The target is an MFS transporter from Actinomycetes, possibly just one domain of it: MHWPAPVMVLDPSASTGPVLVTVEYRVPADHADAFTDAMEAVGRSRLRTGALRWDLFRDGSQPDTYLEVFAVAPWEEHERQHSGRLTGYDRSAEEKARSLLDPGHPFKVSHYLPARRNSG

The starting antibody Fv, numbered sequentially along each chain: VH: EVQLVESGGGVVQPGGSLRLSCVASGFTVSKYNMNWVRQAPGKGLEWVAFVSQGGGKKYYAESVRGRFTISRDDSKNTVFLQMDSLRPEDTAIYYCAKEQHLLYGADFFALIYHWGQGTLVTVSS VL: QSALTQPASVSGSPGQSITISCTGTTSDVGGFDYVSWYQQHPGKAPKAIIFDDSQRLSGISNRFSGSKFGNTASLTISGLQAEDEADYYCAAAADDYTWLFGGGTKVTVL

In silico complex, binder last:
Amino acid sequence: MHWPAPVMVLDPSASTGPVLVTVEYRVPADHADAFTDAMEAVGRSRLRTGALRWDLFRDGSQPDTYLEVFAVAPWEEHERQHSGRLTGYDRSAEEKARSLLDPGHPFKVSHYLPARRNSG
Amino acid sequence: EVQLVESGGGVVQPGGSLRLSCVASGFTVSKYNMNWVRQAPGKGLEWVAFVSQGGGKKYYAESVRGRFTISRDDSKNTVFLQMDSLRPEDTAIYYCAKEQHLLYGADFFALIYHWGQGTLVTVSS
Amino acid sequence: QSALTQPASVSGSPGQSITISCTGTTSDVGGFDYVSWYQQHPGKAPKAIIFDDSQRLSGISNRFSGSKFGNTASLTISGLQAEDEADYYCAAAADDYTWLFGGGTKVTVL
């Protein structure tokens, strides 16, 4: 399964600043180590294909809840960075991580845009 | 609106050279990777060349490697394809194409999205 | 030169559904994902219609649907109309920086 609908389609090169991406996951406790390990490959995929920074956090109040966080910047800030294309290896990494989720709690993607809208 | 206008096509003898130009409008070419794709008469699409934003990475199809050179002049919003040692099998319509970057979910996807009308190159004696 | 195999032609009558296949070899499993589809009418430049295997680009009719199982991607056109008569190409990244197109499928509306 690809991304849950509705999903925003963005052109980061047209943005006035970075776009922050978050993905919230619900992971059963007995899958936690396997999920964290699988997400390392996902993080490498994000960084190779355009992310500036990637982190995975566990919610301190809800221990089965994890938050993947990364930023994608405007292309001019991005010009010297590696920007590979997505392949089946990247899909496999995502599918492995998703196979470890609580099937009753779909993951949730959010996109955060720069707060200041009217700069000129 | 995004527009790409190719020029420089024509008829040339085998072994000859041509330089194609692609002038962009409606977007700033310096923000995007750019591609050339060709289509021989009555045949399918063949990717030819890629140049990254900034010009630091260039890649070519095996069929043209060593003979074609892609370049960009971002100050003129223009992309070029220098074609040397031309062969009859290089006969095709050559399209300049803008690579669109899409953030879809958590995936940073690249897609060949906007195309010019193409310019015809004919290599014949 | 294409490593993505498509049928040369597919035909159907108005109102029918047709499916165009796009198959990579088993040795290309890692290279044949995130498939895009292009429509090309005679004398015109190609137009992107589907990306990420199944996602329609803005303005593309929901009569066009995409899917992928293993090394085979499919484009289905339901409710076939005369304006759907065109050539259709699948595409995928061959590696980090190069593109691969299928050989193309001519769709004929009878």
């Amino acid at each position: 399964m690809h991304w849950p609908a509705p999903v925003m389609v963005l052109d980061p090169s047209a943005s006035t600043g970075p776009v922050l991406v978050t993905v919230e996951y619900r992971v059963p406790a007995d899958h936690a180590d396997a999920f964290t390990d699988a997400m390392e490959a996902v993080g490498r995929s994000r960084l190779r294909t355009g992310a500036l920074r990637w982190d995975l956090f566990r919610d301190g109040s809800q221990p089965d809840t994890y938050l993947e966080v990364f930023a994608v910047a405007p292309w001019e800030e991005h010009e010297r960075q590696h920007s590979g294309r997505l392949t089946g290896y990247d899909r496999s990494a995502e599918e492995k991580a998703r196979s470890l989720l609580d099937p009753g709690h779909p993951f949730k993607v959010s996109h955060y845009l720069p707060a200041r809208r009217n700069s000129g | 609106e995004v527009q790409l206008v190719e020029s420089g096509g024509g008829v040339v003898q085998p072994g000859g050279s041509l330089r194609l130009s692609c002038v962009a409008s409606g977007f700033t070419v310096s923000k995007y990777n750019m591609n050339w794709v060709r289509q021989a008469p009555g045949k399918g699409l063949e990717w030819v060349a890629f140049v990254s934003q900034g010009g630091g990475k260039k890649y070519y199809a095996e069929s043209v490697r060593g003979r074609f050179t892609i370049s960009r002049d971002d100050s003129k919003n223009t992309v070029f394809l220098q074609m040397d040692s031309l062969r009859p099998e290089d006969t095709a319509i050559y399209y300049c194409a803008k690579e669109q970057h899409l953030l879809y979910g958590a995936d940073f996807f690249a897609l060949i999205y906007h195309w010019g009308q193409g310019t015809l190159v004919t290599v014949s004696s | 030169q294409s490593a993505l195999t498509q049928p040369a032609s597919v035909s159907g009558s108005p109102g029918q559904s047709i499916t165009i296949s796009c198959t990579g070899t088993t040795s290309d499993v890692g290279g044949f994902d995130y498939v895009s589809w292009y429509q090309q009418h005679p004398g015109k430049a190609p137009k992107a219609i589907i990306f990420d295997d199944s996602q329609r680009l803005s303005g593309i009719s929901n009569r066009f649907s995409g899917s992928k199982f293993g090394n085979t991607a499919s484009l289905t056109i339901s409710g076939l109309q005369a304006e759907d008569e065109a050539d259709y190409y699948c595409a995928a990244a061959a590696d980090d920086y190069t593109w691969l197109f299928g050989g193309g499928t001519k769709v004929t509306v009878l």

All structures and binding effects here are computed rather than measured, so they may be mistaken.

## Round 1

We begin with heavy-chain Leu103Glu and light-chain Gly30Glu. Leu103, in CDR-H3, pairs its backbone with the target's Leu10 and lies against Pro12, Val21 and His111. Gly30 only grazes the target's Gly88 and Tyr89.

The pair is predicted to be strongly deleterious, and the starting design remains our template. No reliable pose emerges. A charge in the leucine's largely nonpolar surroundings is the likelier cause.

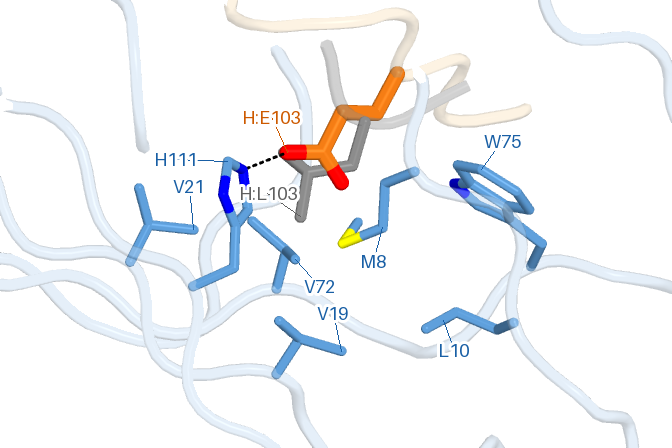
Heavy-chain Leu103Glu near target Leu10, Val21 and His111, with the old side chain gray, the new one orange and target residues blue. Here and below, any dashes link polar atoms that lie close in one sampled model; the text follows the consensus of the predictions, so the two can differ.

## Round 2

Next come heavy-chain Gly105Val and light-chain Tyr34His. Gly105 hydrogen-bonds through its backbone to the target's His111. Tyr34 covers target Leu86, Thr87 and Arg91, bonding to the arginine's backbone.

This design scores below the template. His34 keeps those neighbors and Val105 adds target Val109, but heavy-chain Leu103 loses Pro12, Val21 and His111. A branched side chain may nudge the loop out of place.

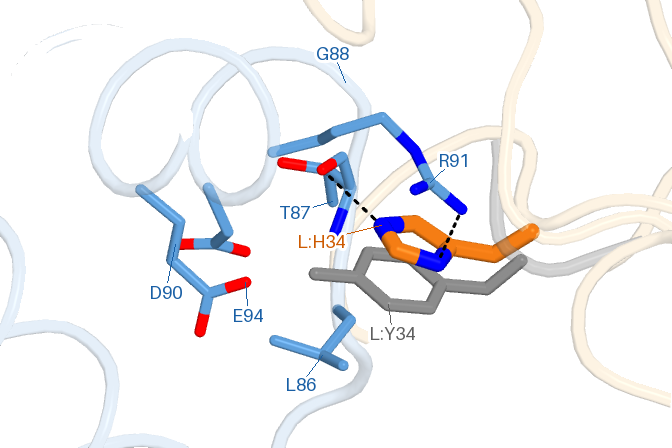
Light-chain Tyr34His beside target Leu86, Thr87 and Arg91.

## Round 3

Now consider heavy-chain Gln53His and light-chain Ala94Leu. Gln53 rests on the target's Trp75 and bonds to its backbone, while Ala94 has no lasting contact.

The change is predicted to be beneficial, and both substitutions enter the template. His53 stays on Trp75 and hydrogen-bonds to target Ser83 and the Gln81 backbone; Leu94 merely brushes Thr87. A ring that can both pack and bond plausibly suits this loop, though neither substitution is tested alone.

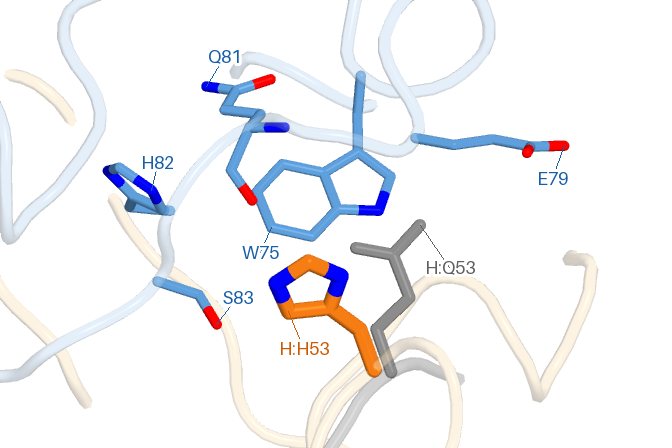
Heavy-chain Gln53His near target Trp75, Gln81 and Ser83, with the old binder laid onto the new pose.

## Round 4

Here heavy-chain Gly105Ser joins light-chain Asp33Tyr. The glycine holds target His111 by its backbone, and the aspartate sits on target Gly88 and forms a salt bridge with Arg91.

The result is predicted to be neutral, so the template stands. Ser105 preserves the backbone bond. Tyr33 gives up Arg91, but light-chain Phe32 now meets that arginine, perhaps compensating.

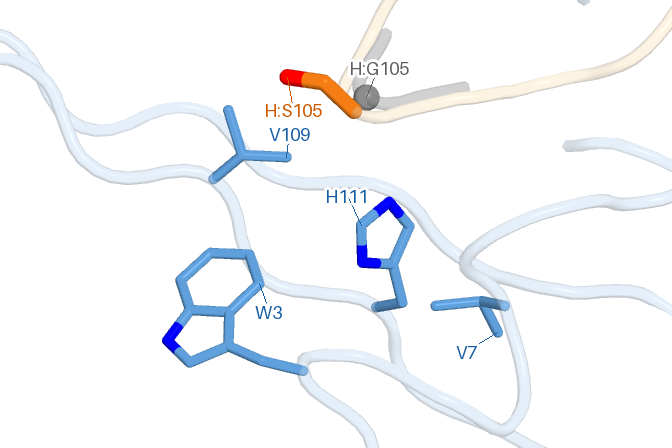
Heavy-chain Gly105Ser near target Val109 and His111.

## Round 5

We try heavy-chain Leu103Phe with light-chain Asp95Glu/Tyr97Trp. Leu103 lies along the target's Leu10, Asp95 bonds through its backbone to target Arg85, and Tyr97 skims that arginine.

The variant ranks far lower, with no trustworthy pose. All three side chains grow, so crowding is possible. With round 1, this hints that position 103 needs the right shape as well as nonpolar character.

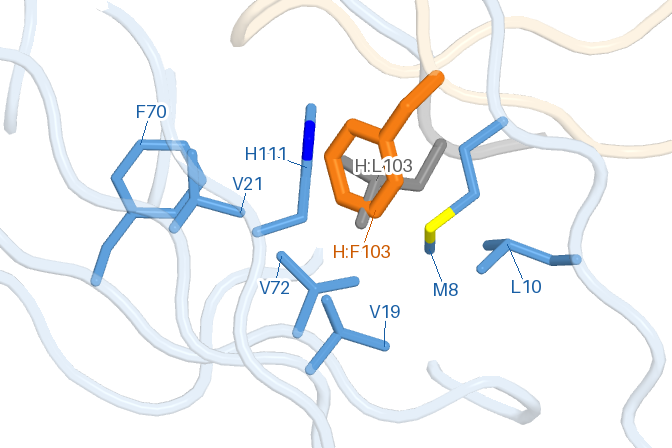
Heavy-chain Leu103Phe near target Leu10, Val21 and Val72.

## Round 6

This round combines heavy-chain Tyr32Arg/Phe50Asn with light-chain Ala93Gly. Tyr32 touches the target's Ser13 and Trp75, while Phe50 and Ala93 both press against its Arg85.

The combination is expected to hurt. Arg32 retains only Trp75, and Asn50 and Gly93 lose steady contact. Stripping nonpolar packing from around Arg85 probably contributes.

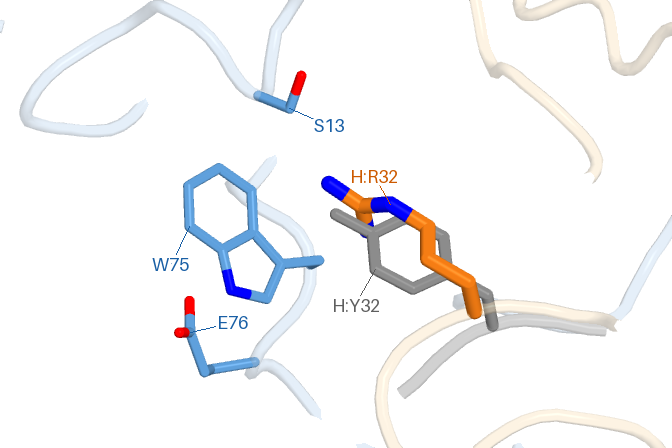
Heavy-chain Tyr32Arg near target Ser13, Trp75 and Glu76.

## Round 7

We turn to heavy-chain Asp107His/Phe108Leu in CDR-H3. Asp107 contacts the target's Trp3 and Leu86 and forms a salt bridge with Arg46, but sits near the like-charged Glu94. Phe108 lies against target Thr49, Gly50, Ala51, Phe70 and Val72.

This pair scores above the template and is carried forward. His107 gives up the salt bridge and hydrogen-bonds to Glu94, while Leu108 meets Pro12, Gly50 and Val72. Heavy-chain Tyr32 also gains a bond to target Glu76. Turning repulsion into a hydrogen bond could explain the gain, though the leucine may share the credit.

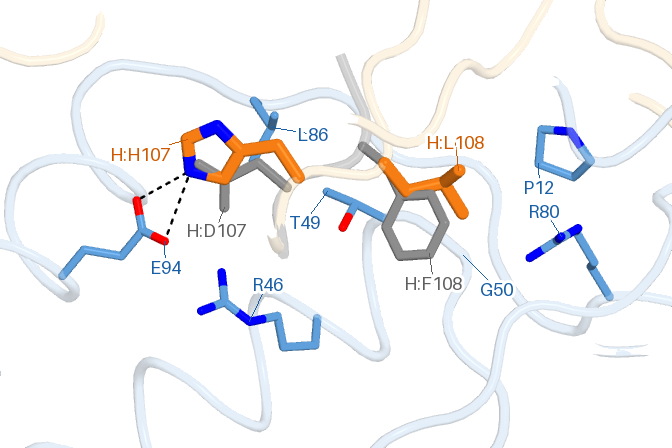
Heavy-chain Asp107His/Phe108Leu among target Pro12, Arg46, Gly50, Leu86 and Glu94.

## Round 8

Take heavy-chain Tyr32Ile with light-chain Asp33Ser/Phe51Tyr. Tyr32 rests on target Trp75 and bonds to Glu76, Asp33 pairs with target Arg91, and the framework residue Phe51 touches target Val9.

The design ranks lower, and its pose shifts. Ile32 moves to Pro12 and Tyr51 to Val7, while Ser33 touches Arg91 without a salt bridge. Losing polar anchors on both chains may let the antibody slide.

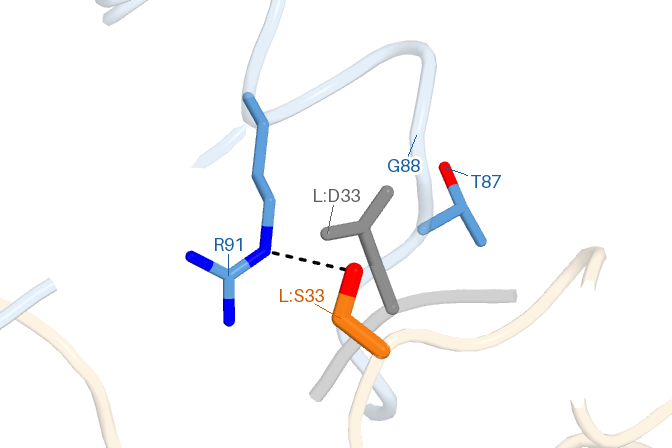
Light-chain Asp33Ser beside target Thr87, Gly88 and Arg91.

## Round 9

Heavy-chain Tyr32Arg and light-chain Asp33Tyr now appear together, replacing the same partners of target Glu76 and Arg91.

They are predicted to be deleterious. Arg32 touches Trp75 but forms no salt bridge with Glu76, and Tyr33 meets only Thr87. Since Asp33Tyr was part of a neutral pair on an earlier template, suspicion falls more on losing the heavy-chain tyrosine.

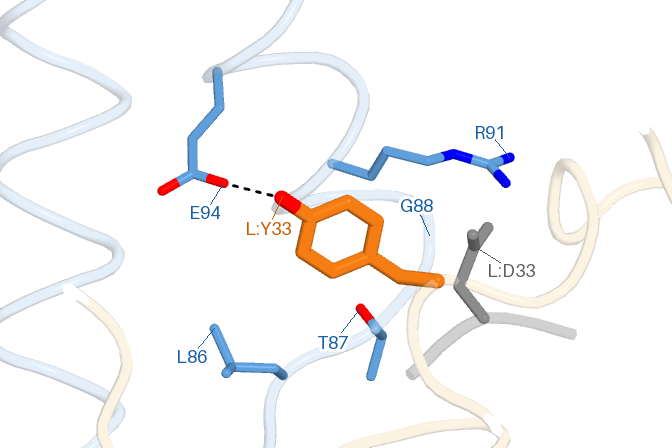
Light-chain Asp33Tyr near target Thr87, Gly88 and Arg91.

## Round 10

Next is light-chain Asp33Glu/Tyr34Phe/Asp96Thr. Asp33 and Asp96 form salt bridges with the target's Arg91 and Arg48, respectively. Tyr34 hydrogen-bonds to target Glu94 and the Arg91 backbone.

The trio scores far below the template. Glu33 keeps its salt bridge and Phe34 its packing, but the tyrosine's hydrogen bonds and the Arg48 bridge vanish. Heavy-chain Tyr32 also lets go of Trp75 and Glu76. Preserving packing apparently cannot make up for these losses.

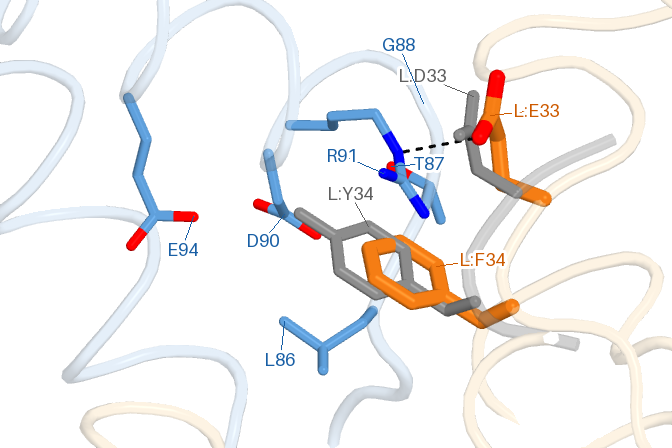
Light-chain Asp33Glu/Tyr34Phe beside target Thr87, Gly88, Arg91 and Glu94.

## Round 11

We pair heavy-chain Gly105Leu with light-chain Tyr34Val. Gly105 bonds to target His111, and Tyr34 spans target Leu86, Thr87, Arg91 and Glu94.

This is expected to hurt badly. The pose moves: Leu105 keeps His111 and adds Val109, but Val34 reaches only Leu86. Valine seems too short to replace the tyrosine, and bulk at 105 may add strain.

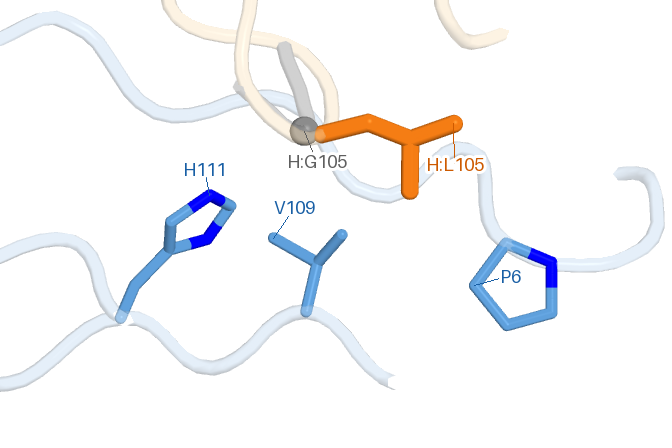
Heavy-chain Gly105Leu near target Pro6, Val109 and His111.

## Round 12

Now heavy-chain Asn33Glu/Gly55Arg accompanies light-chain Gly30Glu. Asn33 hydrogen-bonds to the target's Ser83, Gly55 has no steady partner, and Gly30 lightly touches target Thr87, Gly88 and Tyr89.

The variant ranks higher and becomes the template. Glu30 settles on Gly88 and bonds to Ser92, Glu33 keeps Ser83, and Arg55 finds no lasting contact. Elsewhere, heavy-chain Thr28 gains target Glu76, and His101 gains Ser83 and Gly84. These added contacts may account for the improvement. Because Gly30Glu is tolerated here, Leu103Glu looks more responsible for round 1.

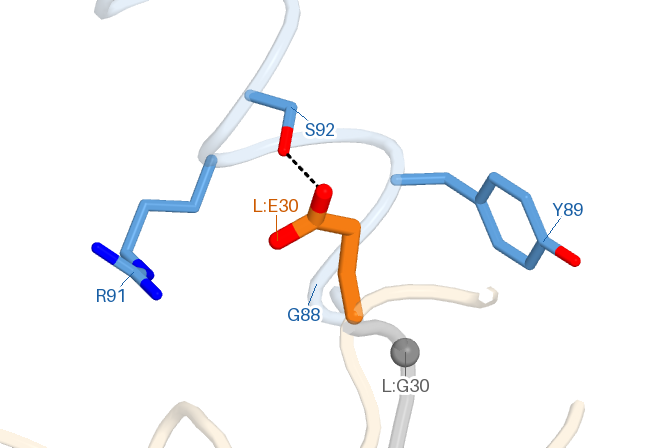
Light-chain Gly30Glu beside target Gly88, Tyr89 and Ser92.

## Round 13

Consider heavy-chain Lys98Arg/Tyr104Gln. Lys98 just brushes the target's Ser13, whereas Tyr104 lies across its Trp3, Val7 and Val9.

The pair scores below the template. Arg98 has no steady contact, and Gln104 retains only Val9. This hydrophobic patch probably prefers a broad ring to a slender polar side chain.

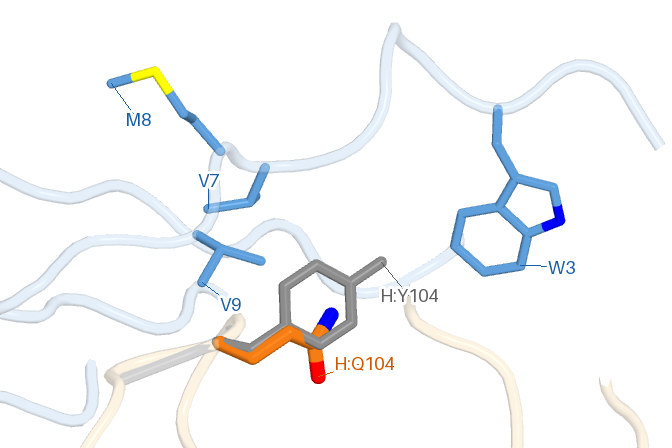
Heavy-chain Tyr104Gln near target Trp3, Val7 and Val9.

## Round 14

Here we have heavy-chain Leu102Asn and light-chain Glu30Lys. Leu102 leans on target Val9 and Asp11; Glu30 sits on target Gly88 and bonds to Ser92.

The prediction is strongly deleterious, and no dependable pose is found. Asparagine may weaken nonpolar packing, while lysine may be repelled by the target's nearby Arg91. We cannot separate the two effects.

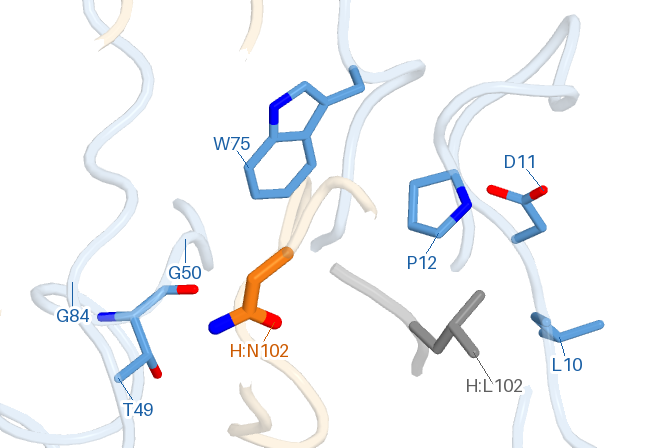
Heavy-chain Leu102Asn near target Leu10, Asp11 and Pro12, with the variant laid onto the earlier design's pose.

## Round 15

We combine heavy-chain Asn35Asp/Gly105Ser with light-chain Asp52Leu. Asn35 grazes target Arg85, Gly105 bonds to target His111, and Asp52 skims target Met1 and Trp3.

The design ranks far lower, with a displaced pose. Ser105 keeps its bond, Asp35 and Leu52 have no steady partners, and heavy-chain Thr28 and Lys31 lose target Glu76. The contacts at the substituted positions do not explain so large a drop.

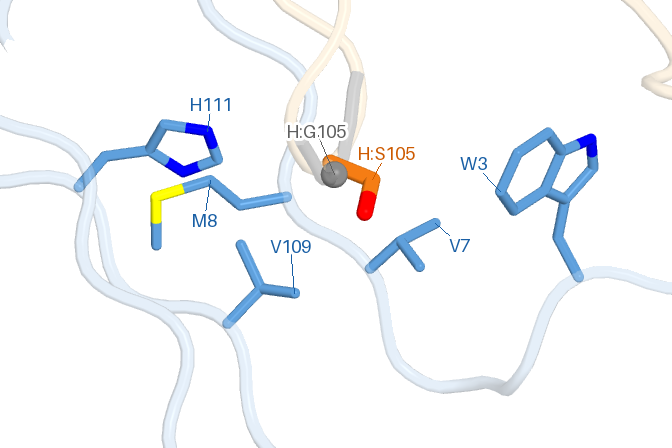
Heavy-chain Gly105Ser near target Trp3, Val109 and His111.

## Round 16

Now take heavy-chain Tyr32Trp/Leu108Phe. Tyr32 touches the target's Ser13 and Trp75 and bonds to Glu76. Leu108 nestles against target Thr49, Gly50, Ala51 and Val72.

The pair is expected to hurt severely and is not kept. The pose shifts, with Trp32 on Pro12 and Trp75, and Phe108 on Leu10, Thr49 and Val72. Bonds to Glu76 disappear. Earlier templates accommodated Phe108, so the bulkier tryptophan is the stronger suspect.

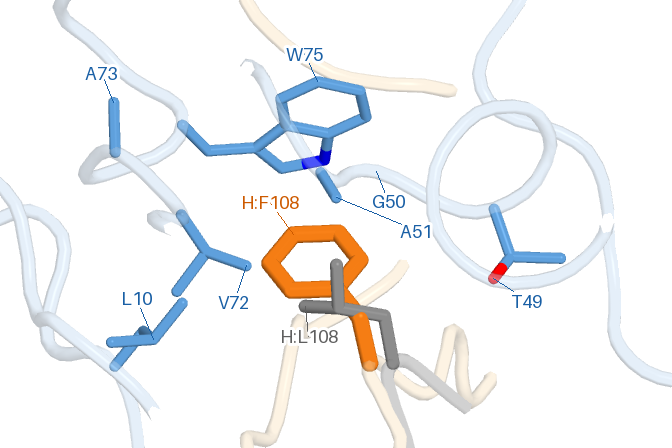
Heavy-chain Leu108Phe among target Leu10, Thr49, Gly50 and Val72.

## What the predictions favor

The best design comes from round 12 and carries heavy-chain Asn33Glu/Gln53His/Gly55Arg/Asp107His/Phe108Leu and light-chain Gly30Glu/Ala94Leu. It is predicted to bind far better than the start, with a confidently modelled interface.

Its sequence is: VH: EVQLVESGGGVVQPGGSLRLSCVASGFTVSKYEMNWVRQAPGKGLEWVAFVSHGRGKKYYAESVRGRFTISRDDSKNTVFLQMDSLRPEDTAIYYCAKEQHLLYGAHLFALIYHWGQGTLVTVSS VL: QSALTQPASVSGSPGQSITISCTGTTSDVEGFDYVSWYQQHPGKAPKAIIFDDSQRLSGISNRFSGSKFGNTASLTISGLQAEDEADYYCAAALDDYTWLFGGGTKVTVL

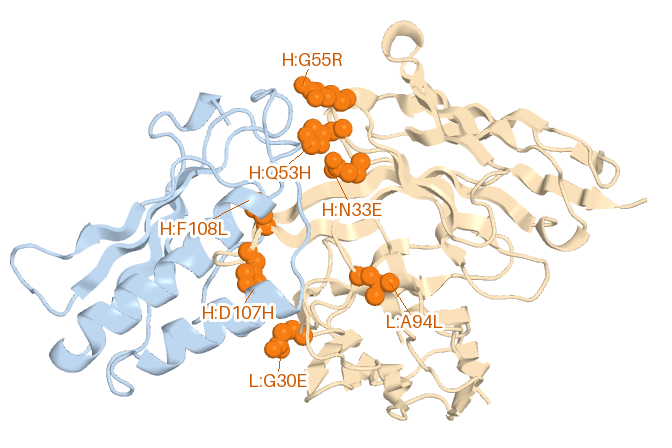
The final complex, with the target pale blue, the binder pale orange and side chains that differ from the start as orange spheres.

Substitutions always came in groups, so individual preferences are inferences. In heavy-chain CDR-H3, the predictions favor leucines at 102, 103 and 108 and an aromatic ring at 104, covering the target's Trp3, Val9, Leu10, Val21 and Val72. They favor a small residue at 105 and histidine over aspartate at 107, beside target Glu94.

Around that core, they favor hydrogen-bonding partners: heavy-chain Tyr32 for target Glu76, and heavy-chain Glu33 and His53 for Ser83. The target's Arg85 is held by heavy-chain Glu99, with nonpolar packing around it. On the light chain, they favor Tyr34 with its hydroxyl intact, and acids at 30, 96 and, less strictly, 33, facing target Ser92, Arg48 and Arg91.

They disfavor polar or charged replacements at heavy-chain 102 to 104, extra bulk at 103 or 105, replacing either heavy-chain Tyr32 or light-chain Tyr34, and a positive charge at light-chain 30.